# Antibody Fv design against an aminotransferase domain

The target was an aminotransferase class I/class II large domain-containing protein from Gammaproteobacteria.

Target sequence: MIRQFRQGAEQIGLQLMDSFTPIQPILVGDSARAVRLSQMLRERGVMVSAIRPPTVPAGSARLRVTLSAAHSEAQVQLLLSALADCFSELQAEPSHA

Starting Fv, numbered sequentially along each chain: VH: EVQLQQSGPELVQPGASVKISCKTSGYNFNLQTMHWVKQSHGKSLEWIGGIYIRKGKTSYKQSFKDKATLTVDKSSSTAYMELNSLTSEDSAVYYCATNGGKYWGQGTLVTVSA VL: DILLTQSPAILSVSPGERVSFSCRASQSVSNYFHWFQQRINGSPRLLIEYATSLASGIPSRFSGSGSGTDFTLTINSVESEDIADYYCQQFNYYSSTFGSGTKLEIK

All structures and binding effects were computed, not measured.

## CDR-H1 and CDR-L3

The first variant was H:Y27K + L:Y94S (H: and L: mark the binder's heavy and light chains; target residues have no prefix). H:Tyr27 had grazed Gln11, while L:Tyr94 lay against Arg33, Glu93, Pro94 and Ser95. The variant was predicted to hold the target more tightly than the start and became the current lead. H:Lys27 still grazed Gln11, L:Ser94 only brushed Gln91, and H:Asn28 gained a hydrogen bond to Gln11. Better seating of the heavy chain may have outweighed the lost packing.

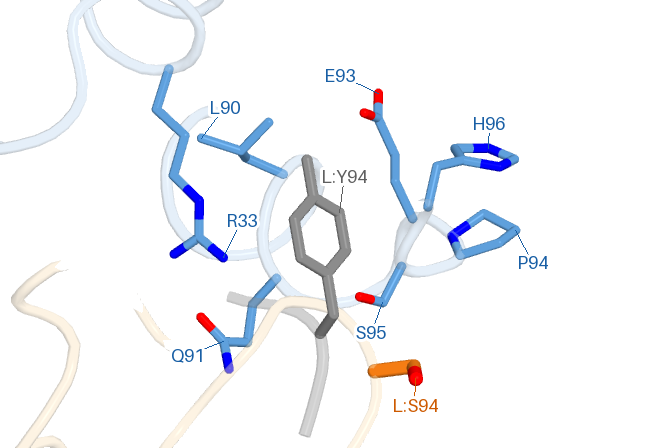
L:Y94S near Arg33, Gln91 and Pro94, with the old side chain gray, the new one orange and target residues blue. Here and below, any dashes link polar atoms that lie close in one sampled model; the text goes by what most predictions agree on, which may be fewer bonds.

H:Q32Y + L:Y93V replaced a glutamine bonded to the Gln11 backbone and a tyrosine resting on Ser95. Predicted binding stayed flat, so the lead stood. H:Tyr32 packed against Gln11 and Ile12, and the L:Val93 backbone bonded to Gln91, apparently an even trade.

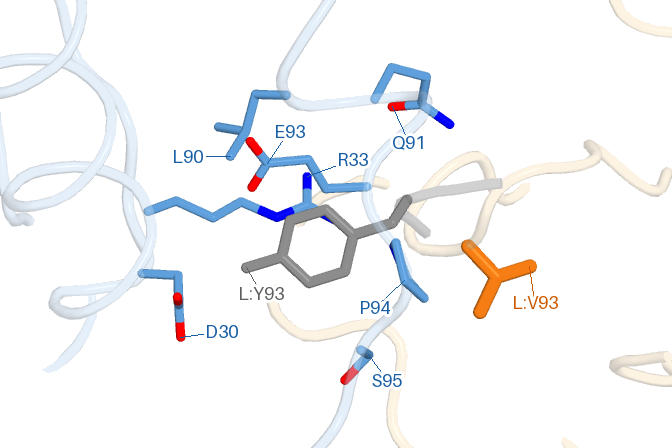
L:Y93V near Arg33, Gln91 and Ser95.

## CDR-H2 and the light-chain loops

H:Q32H + H:R54Y + L:Y50K altered, respectively, the Gln11 backbone bond, a salt bridge to Asp85 and packing against Gln15. Modelled binding deteriorated sharply versus the current lead. No reliable pose emerged, though losing the charge pair with Asp85 was a plausible cost.

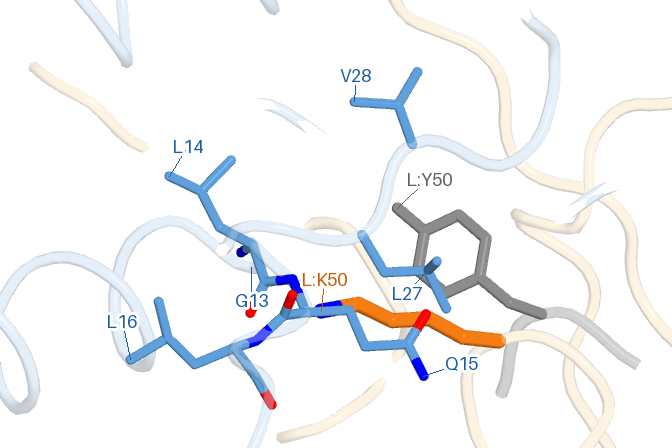
L:Y50K near Gln15 and Leu27, laid onto the earlier design's pose.

In H:N28I + H:Y52R + L:S94G, the asparagine had bonded to Gln11 and Gln77, and the serine had brushed Gln91. H:Tyr52 had covered Ala84, Asp85 and Ser88 on a helix, hydrogen-bonding to the side chain and backbone of Asp85. The computed hold was far looser than the lead's. The Fv could not be placed with confidence; arginine may have been a poor substitute for the flat ring.

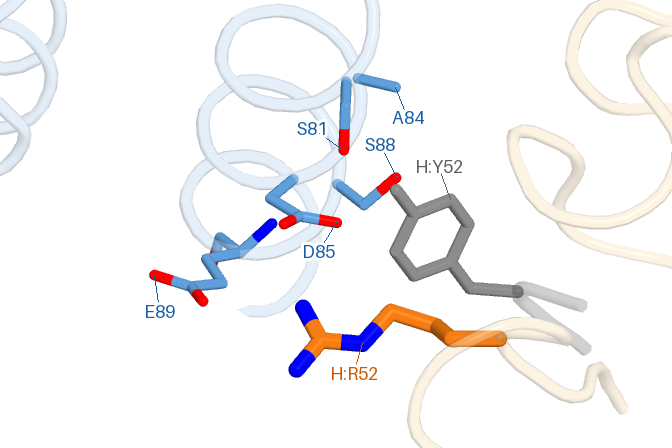
H:Y52R near Ala84, Asp85 and Ser88.

H:Y52G + L:N31V removed the same ring and an asparagine that skimmed Val28, Gly29 and Gly59. Predicted binding fell steeply. The pose was uncertain, but glycine could supply neither the tyrosine's packing nor its hydroxyl.

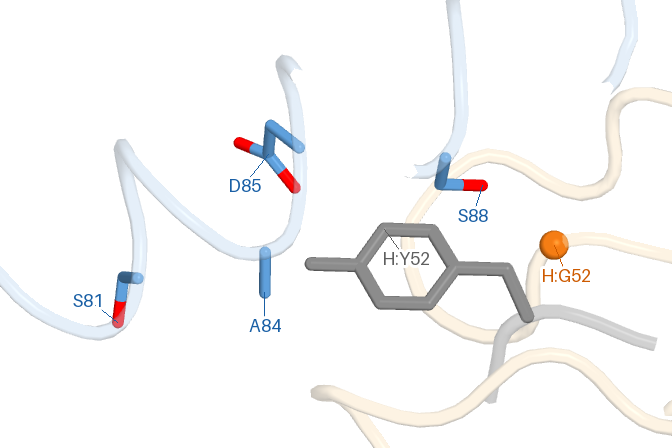
H:Y52G near Ala84, Asp85 and Ser88.

H:K55Y + L:S94D changed residues in faint contact with Asp85 and Gln91, respectively. Computed binding deteriorated greatly, with no dependable pose. Such marginal contacts did not explain the loss.

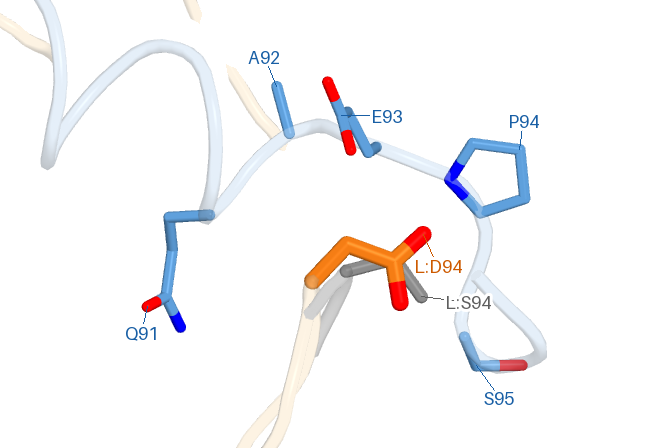
L:S94D near Gln91, Ala92 and Glu93.

H:Y52E + L:N92L + L:Y93I replaced the ring over Asp85, an asparagine bonded to Arg33 and the tyrosine on Ser95. The binder was predicted to hold on more loosely than the current lead. H:Glu52 bonded to Ser88 but sat close to Asp85, suggesting charge repulsion. L:Leu92 leaned on Arg33, and L:Ile93 scarcely reached Gln91.

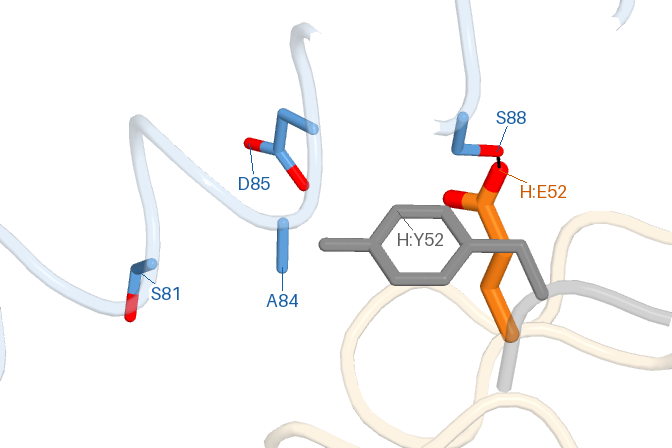
H:Y52E near Asp85 and Ser88.

## CDR-H3, CDR-L1 and neighboring loops

H:N99I + L:S94D exchanged an asparagine bonded to the Ile12 backbone and the serine beside Gln91. Predicted binding went up, making this the current lead. The pose shifted: H:Ile99 lightly touched Ile12 and Gly13, L:Asp94 had no steady partner, and L:Tyr93 gained the Ile12 backbone, Phe87 and Ser88. The benefit may have come from this repositioning. Since L:S94D was tolerated here, H:K55Y became the likelier cause of the earlier loss.

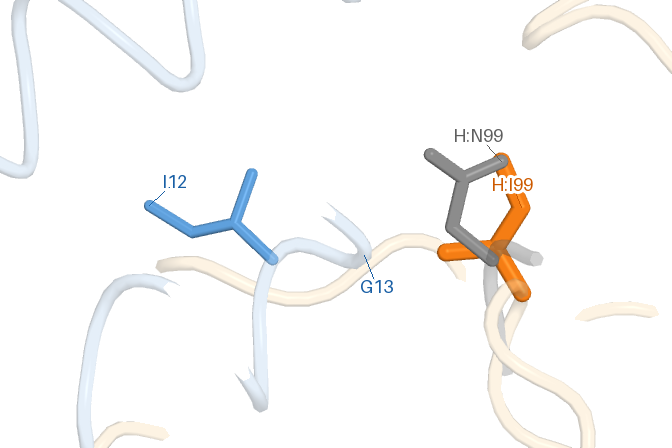
H:N99I near Ile12 and Gly13.

In H:N30D + H:K55T + L:N31I, H:Asn30 had lacked a stable contact, H:Lys55 had grazed Asp85, and L:Asn31 had bonded to Gln15. Modelled binding improved, and all three were carried forward. The pose moved again, with L:Ile31 against Leu27 and Gly29 and neither new heavy-chain residue steadily engaged. H:Gln32 recovered the Gln11 backbone bond lost in the previous shift. The nonpolar packing may have helped, although no substitution was tested alone.

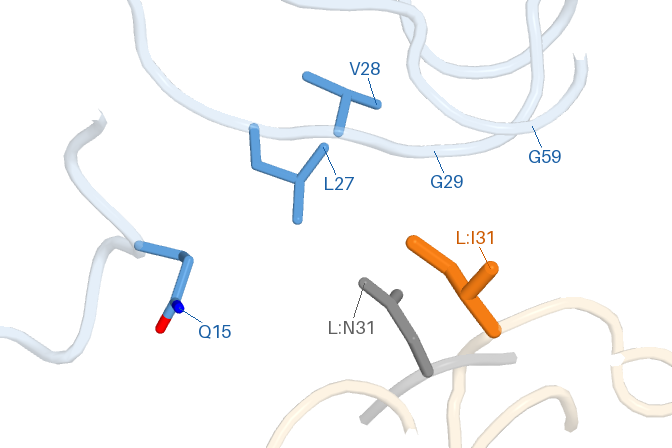
L:N31I near Gln15, Leu27 and Gly29.

## The loops facing Arg33, Gln91 and Ile12

Before L:Y50F + L:Y93H + L:D94L, L:Tyr50 rested on Gln15 and Leu27, and L:Asp94 skimmed Gln91, Glu93 and Pro94. L:Tyr93 lay against His96 and Ala97, its backbone bonded to Gln91. The predicted hold was much looser than the current lead's. Without a trustworthy pose, the cause remained open.

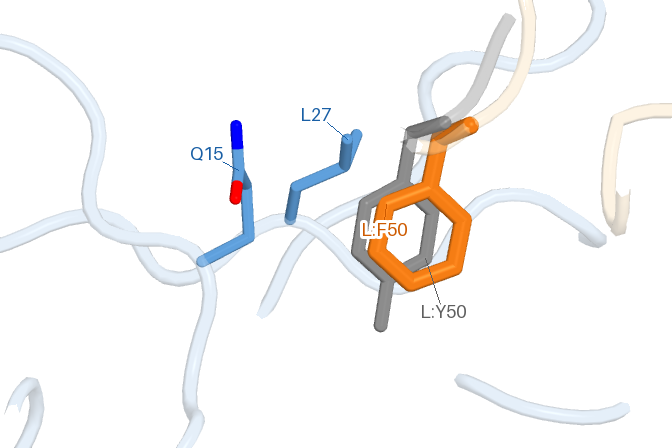
L:Y50F near Gln15 and Leu27, laid onto the earlier design's pose.

H:I99L + L:S30K + L:Y93R changed an isoleucine now on Gln11, a serine bonded to Asp30 and the same L:Tyr93. Computed binding stayed level, and the lead was retained. H:Leu99 reached Gln11 and Ile12, and L:Lys30 formed a salt bridge with Asp30. Repulsion between L:Arg93 and Arg33 may have cancelled those gains.

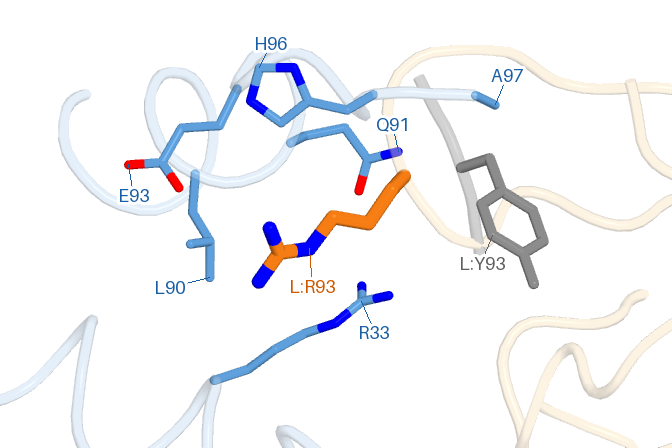
L:Y93R near Arg33, Gln91 and His96.

H:L31F + H:Q32D + L:Y93R combined that arginine with changes in CDR-H1. H:Leu31 had nestled among Ile12, Leu80, Ser81 and Ala84, and H:Gln32 had bonded to the Gln11 backbone. Predicted binding deteriorated severely, leaving no clear pose. Because L:Y93R had just been tolerated, crowding by phenylalanine or the new aspartate charge seemed more likely causes.

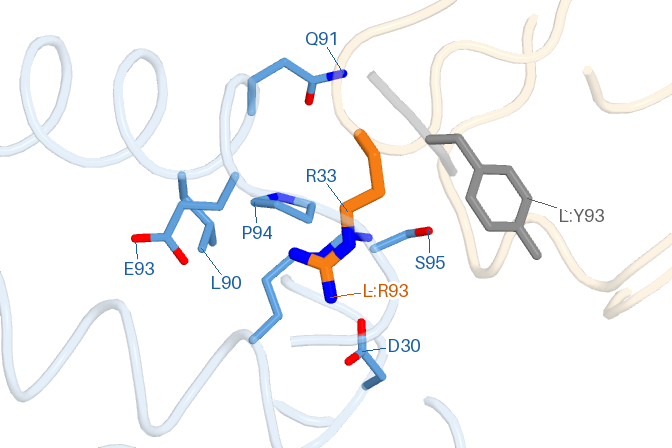
L:Y93R near Asp30, Arg33 and Gln91.

H:L31T + L:Y32N + L:E49Q replaced that leucine, a tyrosine bonded to Arg33 and the Val28 and Asp30 backbones, and a framework glutamate against Gln15. The binder was expected to hold on far more loosely than the current lead. Its placement was unresolved, but smaller polar residues may have sacrificed packing on both chains.

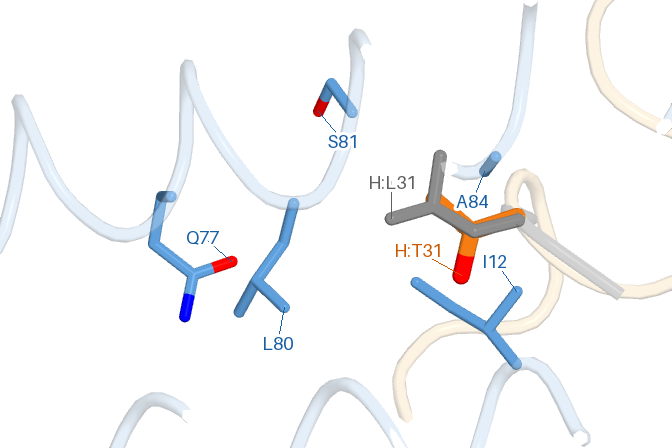
H:L31T near Ile12, Leu80 and Ala84.

## CDR-H3 and the surrounding contacts

In H:G100N + L:Y50T + L:S95Q, only the tyrosine had held steady contacts, with Gln15 and Leu27. Predicted binding rose, and the variant became the current lead. H:Asn100 bonded to the Gly13 backbone and L:Thr50 to Gln15. L:Gln95 found no lasting partner, but neighboring L:Asp94 gained a backbone-to-backbone bond with Gln91. These hydrogen bonds probably contributed together.

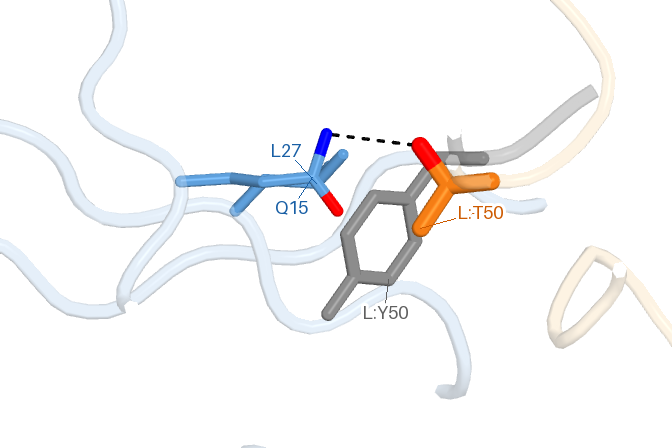
L:Y50T near Gln15 and Leu27.

H:Y52F + H:I99M + L:D94S altered the tyrosine bonded to Asp85, the isoleucine on Gln11 and the aspartate against Ala92 and Glu93. Modelled binding deteriorated sharply versus the current lead. H:Phe52 kept the ring's packing but lost the Asp85 bonds, H:Met99 lay on Glu10 and Gln11, and L:Ser94 let go of Glu93. The missing hydroxyl was a likely factor, though bonds to Gln11 and Asp30 also disappeared elsewhere.

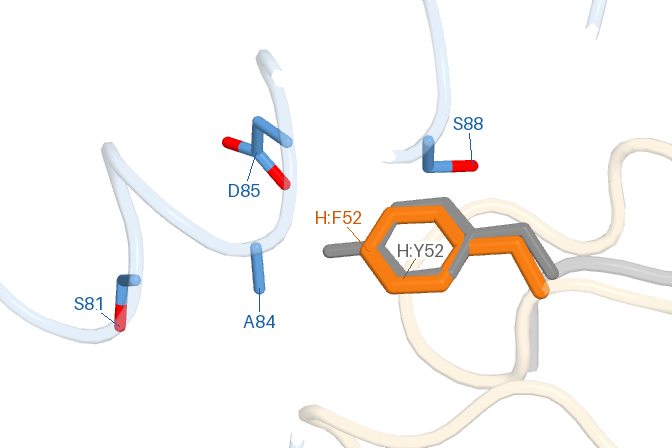
H:Y52F near Ala84, Asp85 and Ser88.

H:N28A + H:I99Y + L:N92Y replaced the asparagine bonded to Gln11 and Gln77, the isoleucine on Gln11 and the asparagine bonded to Arg33. Predicted binding dropped far below the lead's. H:Ala28 hardly reached Gln11, H:Tyr99 rested against it, and H:Asn100 lost its Gly13 bond. L:Tyr92 engaged Asp30 and Arg33, apparently too little to offset the lost polar contacts.

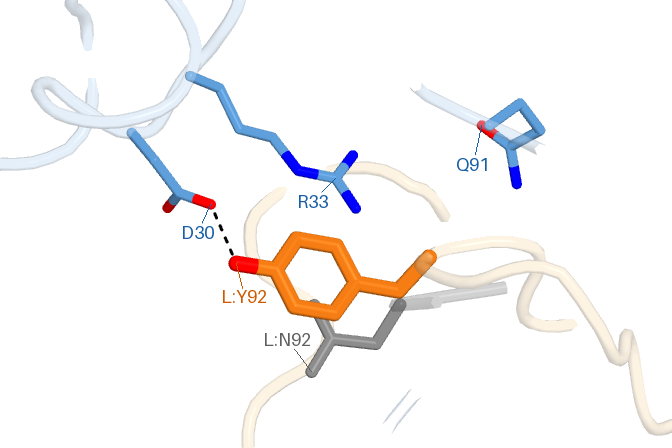
L:N92Y near Asp30, Arg33 and Gln91.

## The whole interface

The best design was the lead produced by H:G100N + L:Y50T + L:S95Q. Relative to the start, it also carried H:Y27K + H:N30D + H:K55T + H:N99I + L:N31I + L:Y94D. Its predicted binding was far better than the start's, with a confidently modelled interface.

Final Fv: VH: EVQLQQSGPELVQPGASVKISCKTSGKNFDLQTMHWVKQSHGKSLEWIGGIYIRTGKTSYKQSFKDKATLTVDKSSSTAYMELNSLTSEDSAVYYCATINGKYWGQGTLVTVSA VL: DILLTQSPAILSVSPGERVSFSCRASQSVSIYFHWFQQRINGSPRLLIETATSLASGIPSRFSGSGSGTDFTLTINSVESEDIADYYCQQFNYDQSTFGSGTKLEIK

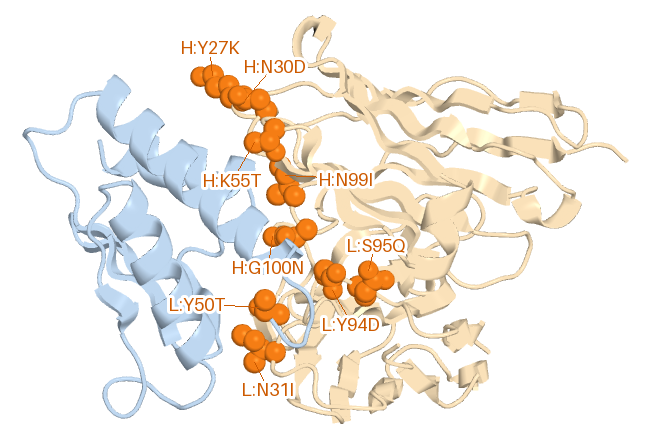
The final complex, with the target pale blue, the binder pale orange and side chains that differ from the start as orange spheres.

Substitutions always came in groups, so preferences at single positions remained inferences. On the heavy chain, the predictions favored H:Tyr52, with both ring and hydroxyl, and positive H:Arg54 at Asp85. They also favored medium-sized aliphatic residues at H:31 and H:99, against Ile12 and Gln11, and amides at H:28, H:32 and H:100 to bond with Gln77, Gln11 and Gly13.

On the light chain, they favored nonpolar L:Ile31 at Gly29, small polar L:Thr50 at Gln15, L:Tyr32 and L:Asn92 around Asp30 and Arg33, and CDR-L3 backbone bonds to Gln91. They argued against replacing H:Tyr52, H:Leu31 or H:Asn28, adding a bulky ring at H:55, or placing like charges beside Asp85 or, less clearly, Arg33.